# Engineering a nanobody against a bacterial DUF7768 domain-containing protein

A tryptophan in a surface loop was the most distinctive residue of the binding site on this target, a bacterial DUF7768 domain-containing protein. All structures and effects on binding described here were computed, so they are plausible estimates rather than measurements.

Target sequence: MKLTVIESPYAGDIKKNIEYAKKCVLDCLRRGEAPYASHLFFTQDGLLDDTVPEQRKQGMEAGFAWGEKGAQRAVYIDRGLSSGMMAGIAEAVERGQKVVFRSIEGRDVAEYECLYRTANWTTCEVEHEEALFV

Starting nanobody: QVQLQESGGGSVQAGGSLTLSCAASGYTDGIFIMGWFRQAPGKENEGVAAIYIRRGRKTYADSVKGRFTISRDNAKDTVYLRMNSLKPEDTAIYYCASLVIDVSLGRFSKYWGQGTQVTVSS

Computed backbone of the complex, before any changes:
């Protein structure tokens, strides 16, 4: 069973982001994966408070620890990339951990896949669109 | 934002050596990868070597492993590509590139230098 760390937004419209994160978990389950979603797991009452920086860091580090055990990071792009998601992607790349991009709403992920290939220092077929995230 | 300036290109006989350098300026705090791509006449662009800034991880194309070495000046935003045992197949325009996390704009940005020609004669 593939271990999967979910990257999805939390801050901002928290209620909508939580509903979205639940759909991402279901998508992983339908794929036969073992999902981990820190926003859903640690933000329960009595666990971690994401608004406290050291507690937010603790939740993020748990995700990277799963990556050290071979977990892939699945980035769900339907609500855009938050700053936290971008930091998570960059750190996963720095650690050599696998990142995949997904959409529940059927959006094209090719731009994000091209970014990831560039971050692994390979070429991609949309390379001529140099301003992908400018 | 970020400007990249290559230097060190030129012409050399097969078996020779060259060292490229790439200096970054501007908003360099967000740089998390620097390195080189190359493009030979009639070929696709190819990633040659890169260094990941925070952890120092290095990556190389299979075609250059053991011959090329990427390194970084600890005190400067400058990376070097030492190219040894050069072959005519290494002839290409070498582009410095960086990938930047722009937290204030909420996006990743890719920057390129203008390129430097490397020519390896038989």
């Amino acid at each position: 069973m593939k271990l999967t760390v979910i990257e999805s937004p939390y801050a901002g419209d928290i209620k909508k982001n939580i509903e979205y994160a639940k759909k991402c978990v279901l998508d992983c389950l339908r794929r036969g994966e073992a999902p981990y979603a820190s926003h859903l797991f640690f933000t329960q009452d009595g666990l971690l408070d994401d608004t406290v920086p050291e507690q937010r860091k603790q939740g993020m580090e748990a995700g990277f620890a799963w990556g050290e055990k071979g977990a892939q990071r699945a980035v769900y792009i339907d609500r855009g990339l938050s700053s936290g998601m971008m930091a998570g992607i960059a750190e996963a790349v720095e650690r050599g951990q696998k990142v995949v991009f997904r959409s529940i709403e059927g959006r094209d992920v090719a731009e994000y896949e091209c970014l990831y290939r560039t971050a692994n220092w390979t070429t991609c077929e949309v390379e001529h669109e140099e301003a992908l995230f400018v | 934002q970020v400007q990249l300036q290559e230097s060190g290109g030129g012409s050399v006989q097969a078996g020779g050596s060259l060292t490229l350098s790439c200096a970054a300026s501007g908003y360099t705090d967000g740089i998390f990868i620097m390195g080189w791509f190359r493009q030979a006449p009639g070929k696709e662009n190819e990633g040659v070597a890169a260094i990941y800034i925070r952890r120092g991880r290095k990556t190389y194309a299979d075609s250059v492993k053991g011959r090329f070495t990427i390194s970084r000046d600890n005190a400067k935003d400058t990376v070097y590509l030492r190219m040894n045992s050069l072959k005519p197949e290494d002839t290409a325009i070498y582009y410095c590139a960086s990938l930047v996390i722009d937290v204030s704009l909420g996006r990743f940005s890719k920057y390129w230098g203008q390129g430097t020609q490397v020519t390896v004669s038989s």

Residues are numbered sequentially along each chain, without an antibody numbering scheme. The target's tryptophan, W121, lay among binder residues I33, F37, A50 and A97. Of the nanobody's binding loops, CDR1 reached target A90, CDR2 faced the helical stretch from E91 to R95, and CDR3 covered M86 and L115. Each variant was made from the best design so far, called the working design, and compared with it.

1. With R to Y at position 57, the modelled complex seemed far more loosely bound. In CDR2, R57 had formed a hydrogen bond to the backbone of target V93. The variant could not be placed reliably on the target, perhaps because a rigid ring could not reproduce the reach of arginine.

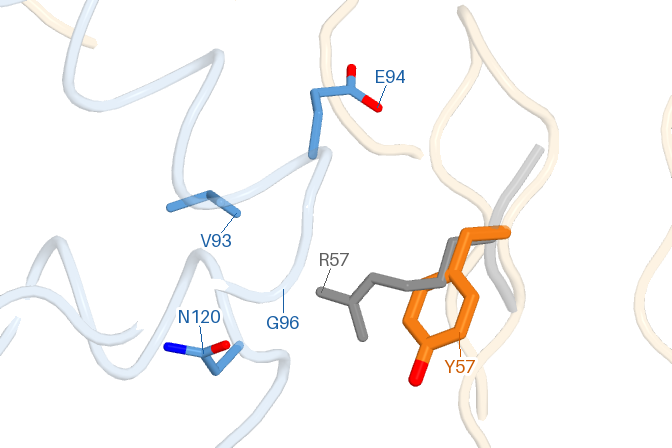
R to Y at position 57, overlaid on the earlier pose, with the old side chain gray, the new one orange and target V93, E94, G96 and N120 blue. In every panel, a dashed line is a polar contact in that particular model; some don't hold up in repeat predictions, and the text doesn't count them.

2. Introducing I to T at position 33, G to S at position 35 and S to T at position 109 was predicted to lower binding sharply. Binder I33 had rested against target A119 and W121, while the other positions only grazed the target. No dependable structure emerged, and no single substitution could be blamed.

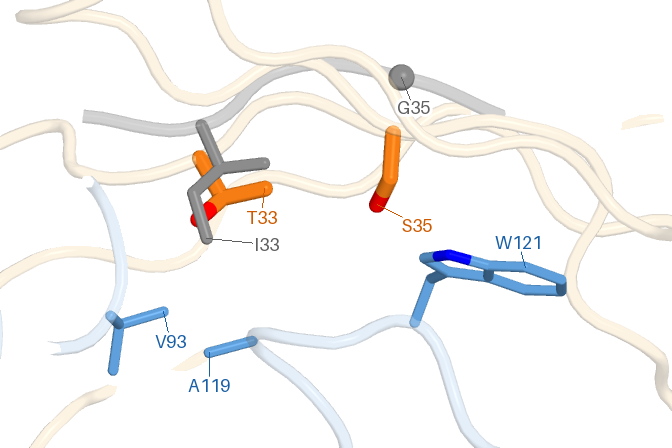
I to T at position 33 and G to S at position 35, with target V93, A119 and W121.

3. With Y to E at position 52 and R to L at position 54 swapped in, the nanobody ended up a far weaker predicted binder. Its Y52 had touched target V93 and E94 and hydrogen-bonded to the A119 backbone, while its R54 had formed a salt bridge with target E91. The new arrangement was uncertain, but a more negative loop plausibly suited these glutamates poorly.

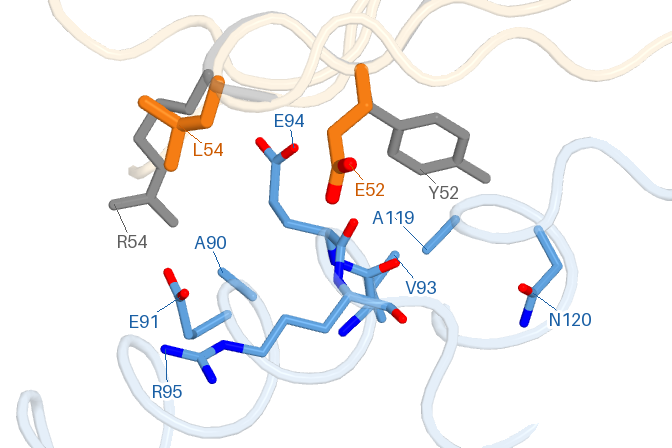
Y to E at position 52 and R to L at position 54, overlaid on the earlier pose beside target E91, V93, E94 and A119.

4. The interaction made by the variant with R to T at position 57 and A to Y at position 97 lost much of its computed strength. Threonine may have fallen short of the target's V93 backbone, and tyrosine may have crowded target W121, where the small A97 had fitted. Without a trustworthy structure, both explanations remained conjecture.

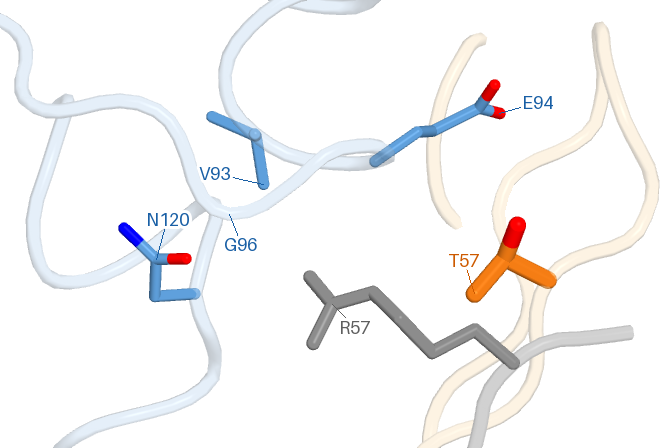
R to T at position 57, with target V93, E94, G96 and N120.

5. With R to G at position 55, the predicted complex seemed much looser. Binder R55 had paired with target E91 and lain against E94 and the like-charged R95. Glycine removed that side chain and may also have made CDR2 too flexible, although the variant's contacts could not be established.

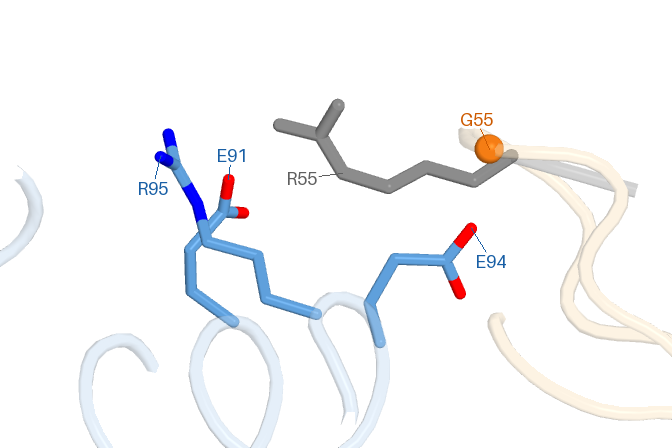
R to G at position 55, with target E91, E94 and R95.

6. Introducing Y to H at position 52 and L to R at position 99 greatly lowered predicted binding. Both original residues had contacted target A119, and the variant found no convincing placement. A smaller ring, a charge against a nonpolar surface, or both could have been responsible.

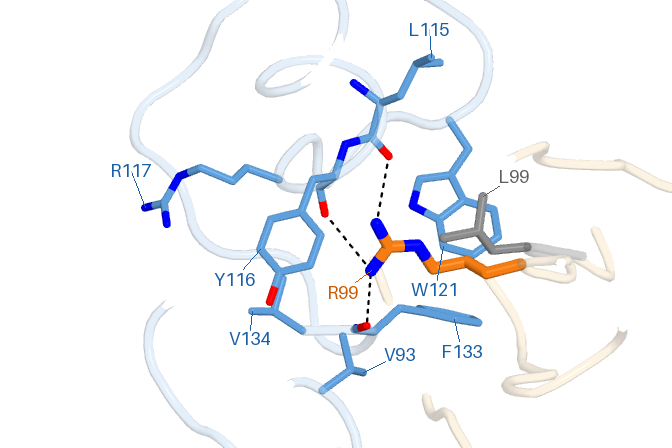
L to R at position 99, with target residues including L115, Y116, R117 and W121.

7. After G to L at position 35, Y to K at position 52 and R to K at position 55, the nanobody was expected to be a far weaker binder. Its orientation was unresolved. Position 55 kept its charge, but the variant lost the ring beside target V93 and added bulk near target W121, and these effects could not be separated.

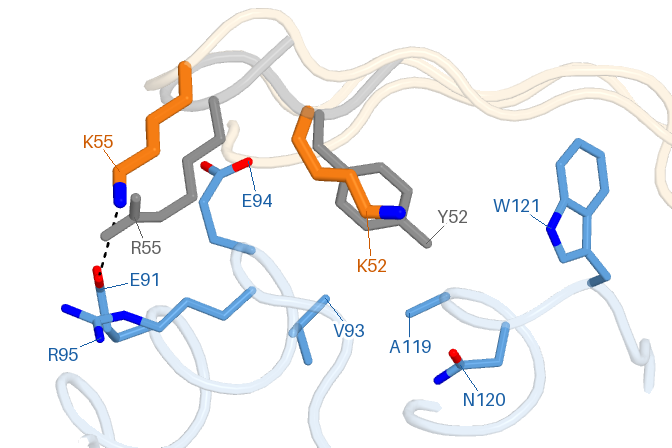
Y to K at position 52 and R to K at position 55, with target E91, V93, E94 and R95.

8. The interaction made by the variant with F to W at position 32 gained predicted strength over the working design. In CDR1, phenylalanine had packed only against target A90. Tryptophan also reached V93 and A119 and hydrogen-bonded to E94, suggesting that its larger ring and NH group suited this partly polar surface. The substitution was carried forward.

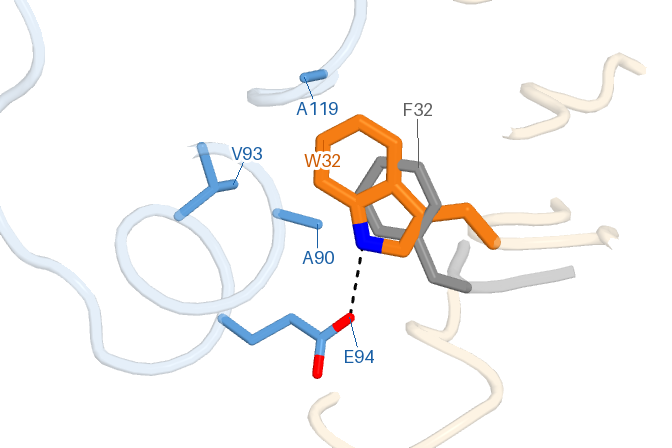
F to W at position 32, with target A90, V93, E94 and A119.

9. With G to S at position 30 and I to A at position 33, the modelled complex seemed more tightly bound. Position 30 made no lasting contact before or after, and A33 gave up target A119 and only brushed W121. Elsewhere, binder W32, R55 and R57 gained packing against target E94, R95 and G96, respectively, while CDR3 lost some. These mixed changes did not clearly explain the gain. Both substitutions were kept.

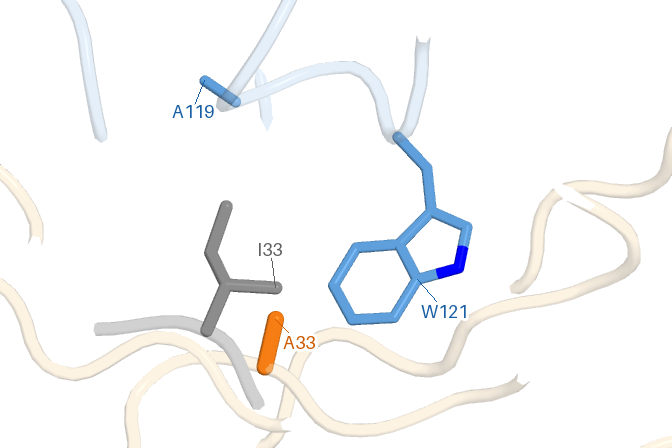
I to A at position 33, with target A119 and W121.

10. Introducing T to V at position 59, V to F at position 103 and G to A at position 106 raised predicted binding. In CDR3, F103 retained valine's contacts with target M86 and A87 and added S83, while A106 settled against target L81. Position 59 remained peripheral. Broader packing by CDR3 was a likely cause, though the credit belonged to the set, which entered the working design together.

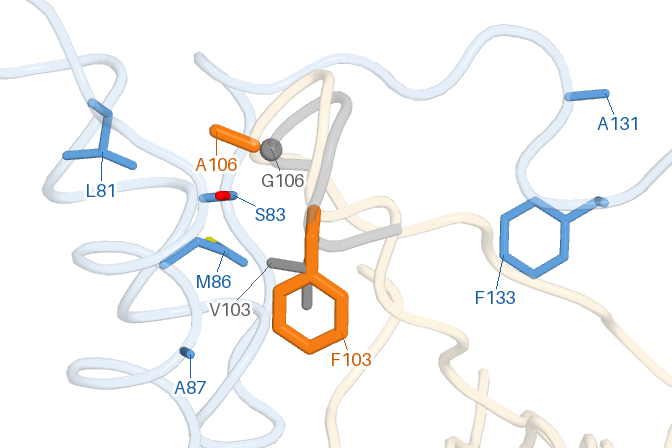
V to F at position 103 and G to A at position 106, with target L81, S83, M86 and A87.

11. With W to F at position 32 and A to G at position 106 swapped in, the nanobody ended up a weaker predicted binder. Its F32 still met target A90, V93 and E94 but lost A119 and the hydrogen bond to E94. Its G106 no longer packed against target L81. Either loss could have mattered, and the working design stood.

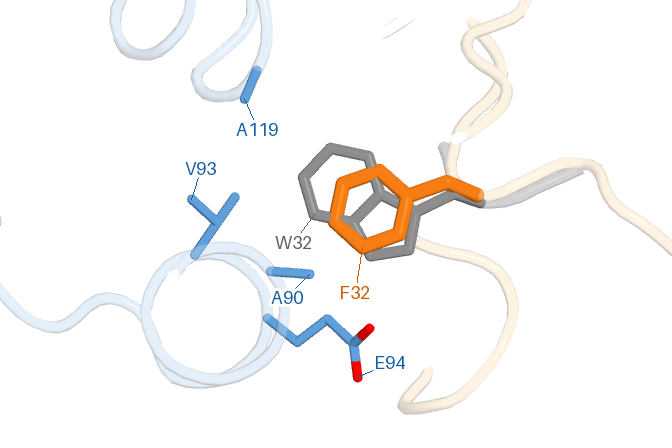
W to F at position 32, with target A90, V93, E94 and A119.

12. The interaction made by the variant with W to F at position 32, F to E at position 103 and A to G at position 106 lost a great deal of computed strength against the working design. Only E103 distinguished it from the previous variant, so the steeper decline pointed to glutamate. This residue touched target S83 and M86 but not A87, and its charge probably suited the largely nonpolar patch poorly.

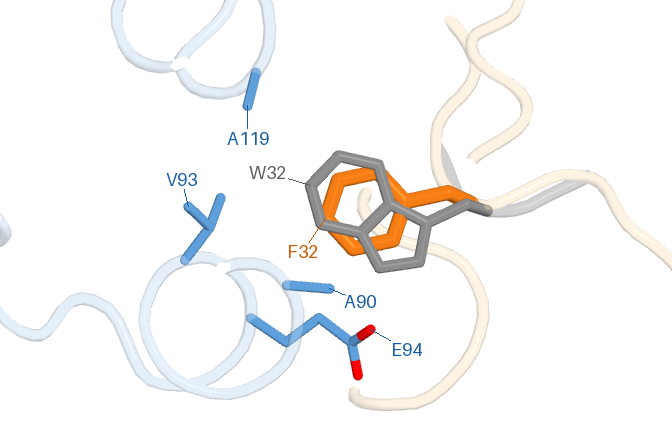
W to F at position 32, beside target A90, V93, E94 and A119.

13. With M to G at position 34, R to S at position 55 and F to I at position 103, the modelled complex seemed more loosely bound. Binder I103 lost target M86, and position 34 still only skimmed target W121. Binder S55 hydrogen-bonded to the backbone of target E94, but R54 and R57 stopped packing against that glutamate. Neither the new bond nor a salt bridge from binder K110 to target E127 appeared to compensate.

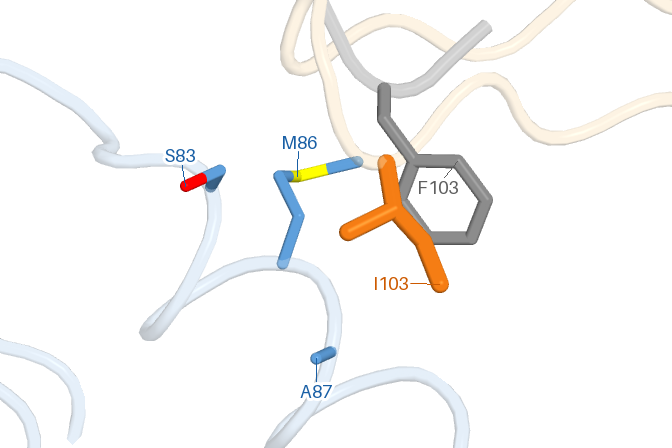
F to I at position 103, with target S83, M86 and A87.

14. Introducing A to D at position 33, R to L at position 54 and I to R at position 101 was predicted to lower binding severely. Binder A33 and I101 had lain against target W121 and M86, and binder R54 by now formed salt bridges with both E91 and E94. No reliable complex was obtained. Putting charges on nonpolar contacts while removing a well-paired charge was a plausible cause.

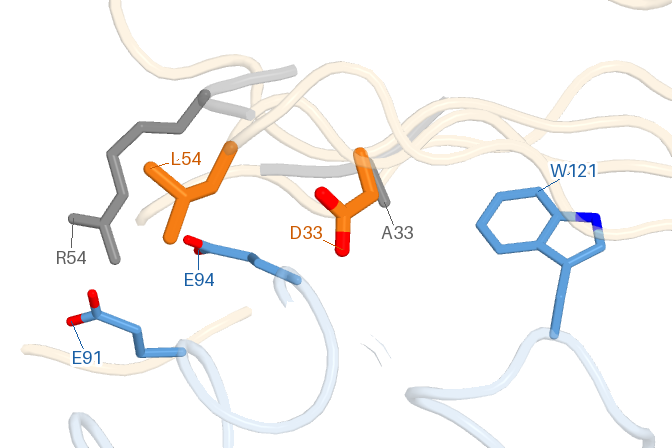
R to L at position 54 and A to D at position 33, overlaid on the earlier pose beside target E91, E94 and W121.

15. After Y to G at position 52 and R to Y at position 54, the nanobody came out a far weaker predicted binder. Its placement was doubtful, but glycine had no ring to lay against target V93, and tyrosine had no positive charge to offer target E91 and E94. Either deficit might have unsettled CDR2.

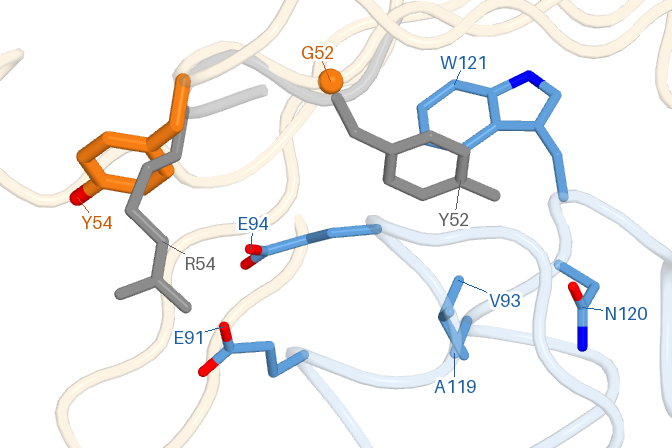
R to Y at position 54 and Y to G at position 52, overlaid on the earlier pose beside target E91, V93, E94 and A119.

16. The interaction made by the variant with R to L at position 57 lost much of the working design's predicted strength. Leucine still lay against target E94 but lost the contact with G96 and the hydrogen bond to the V93 backbone. Together with the tyrosine and threonine variants, this suggested that the position needed a long, flexible hydrogen-bond donor.

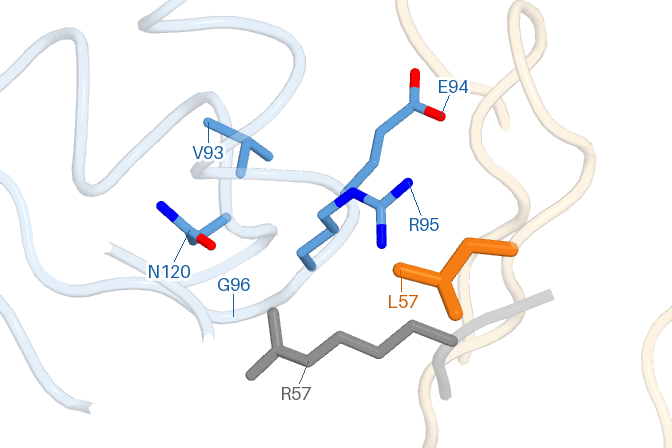
R to L at position 57, with target V93, E94, R95 and G96.

17. With G to L at position 35, V to P at position 59 and F to I at position 108, the computed complex seemed far more loosely bound. Binder L35 and P59 now pressed against target W121, which lost its hydrogen bonds to the binder backbone at W36 and A49 and its packing with A97. The new side chains may have displaced the tryptophan. Meanwhile, binder I108 kept target L115 and gained F133 but gave up M86, T118 and A119.

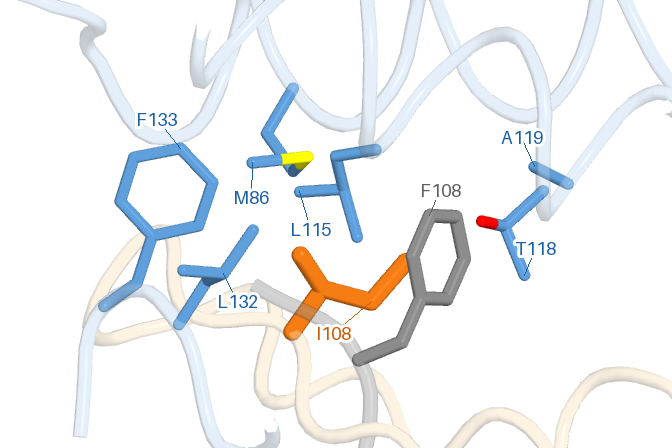
F to I at position 108, with target M86, L115, T118, A119 and F133.

The best design overall was variant 10, which had a confidently modelled interface and was predicted to bind far better than the starting nanobody. It carried the new residues S30, W32, A33, V59, F103 and A106.

Final sequence: QVQLQESGGGSVQAGGSLTLSCAASGYTDSIWAMGWFRQAPGKENEGVAAIYIRRGRKVYADSVKGRFTISRDNAKDTVYLRMNSLKPEDTAIYYCASLVIDFSLARFSKYWGQGTQVTVSS

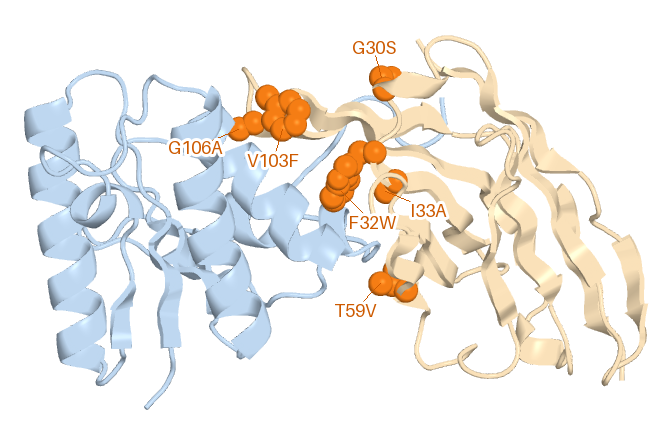
The whole final complex, with the target pale blue, the binder pale orange and side chains that differ from the start as orange spheres.

Taken together, the predictions favored a binder that left room for target W121, enclosing it with A33, F37, A50, A97 and L99 and holding it through the backbone at W36 and A49. Variants that enlarged binder position 35 or 97 all fared badly, though each also carried other substitutions.

Along the target helix around V93 and E94, they favored binder W32, a large aromatic residue able to donate a hydrogen bond, and R57, which reached the target backbone. Single substitutions supported both choices and argued against glycine at position 55. An aromatic Y52 and a positive R54 also appeared worth keeping, on the evidence of combined substitutions.

Over target L81, M86, A87 and L115, the predictions favored nonpolar CDR3 side chains, namely I101, A106 and the rings of F103 and F108. They disfavored placing charges on this patch, removing the arginines of CDR2, and adding contacts around target W121 at the cost of its hydrogen bonds.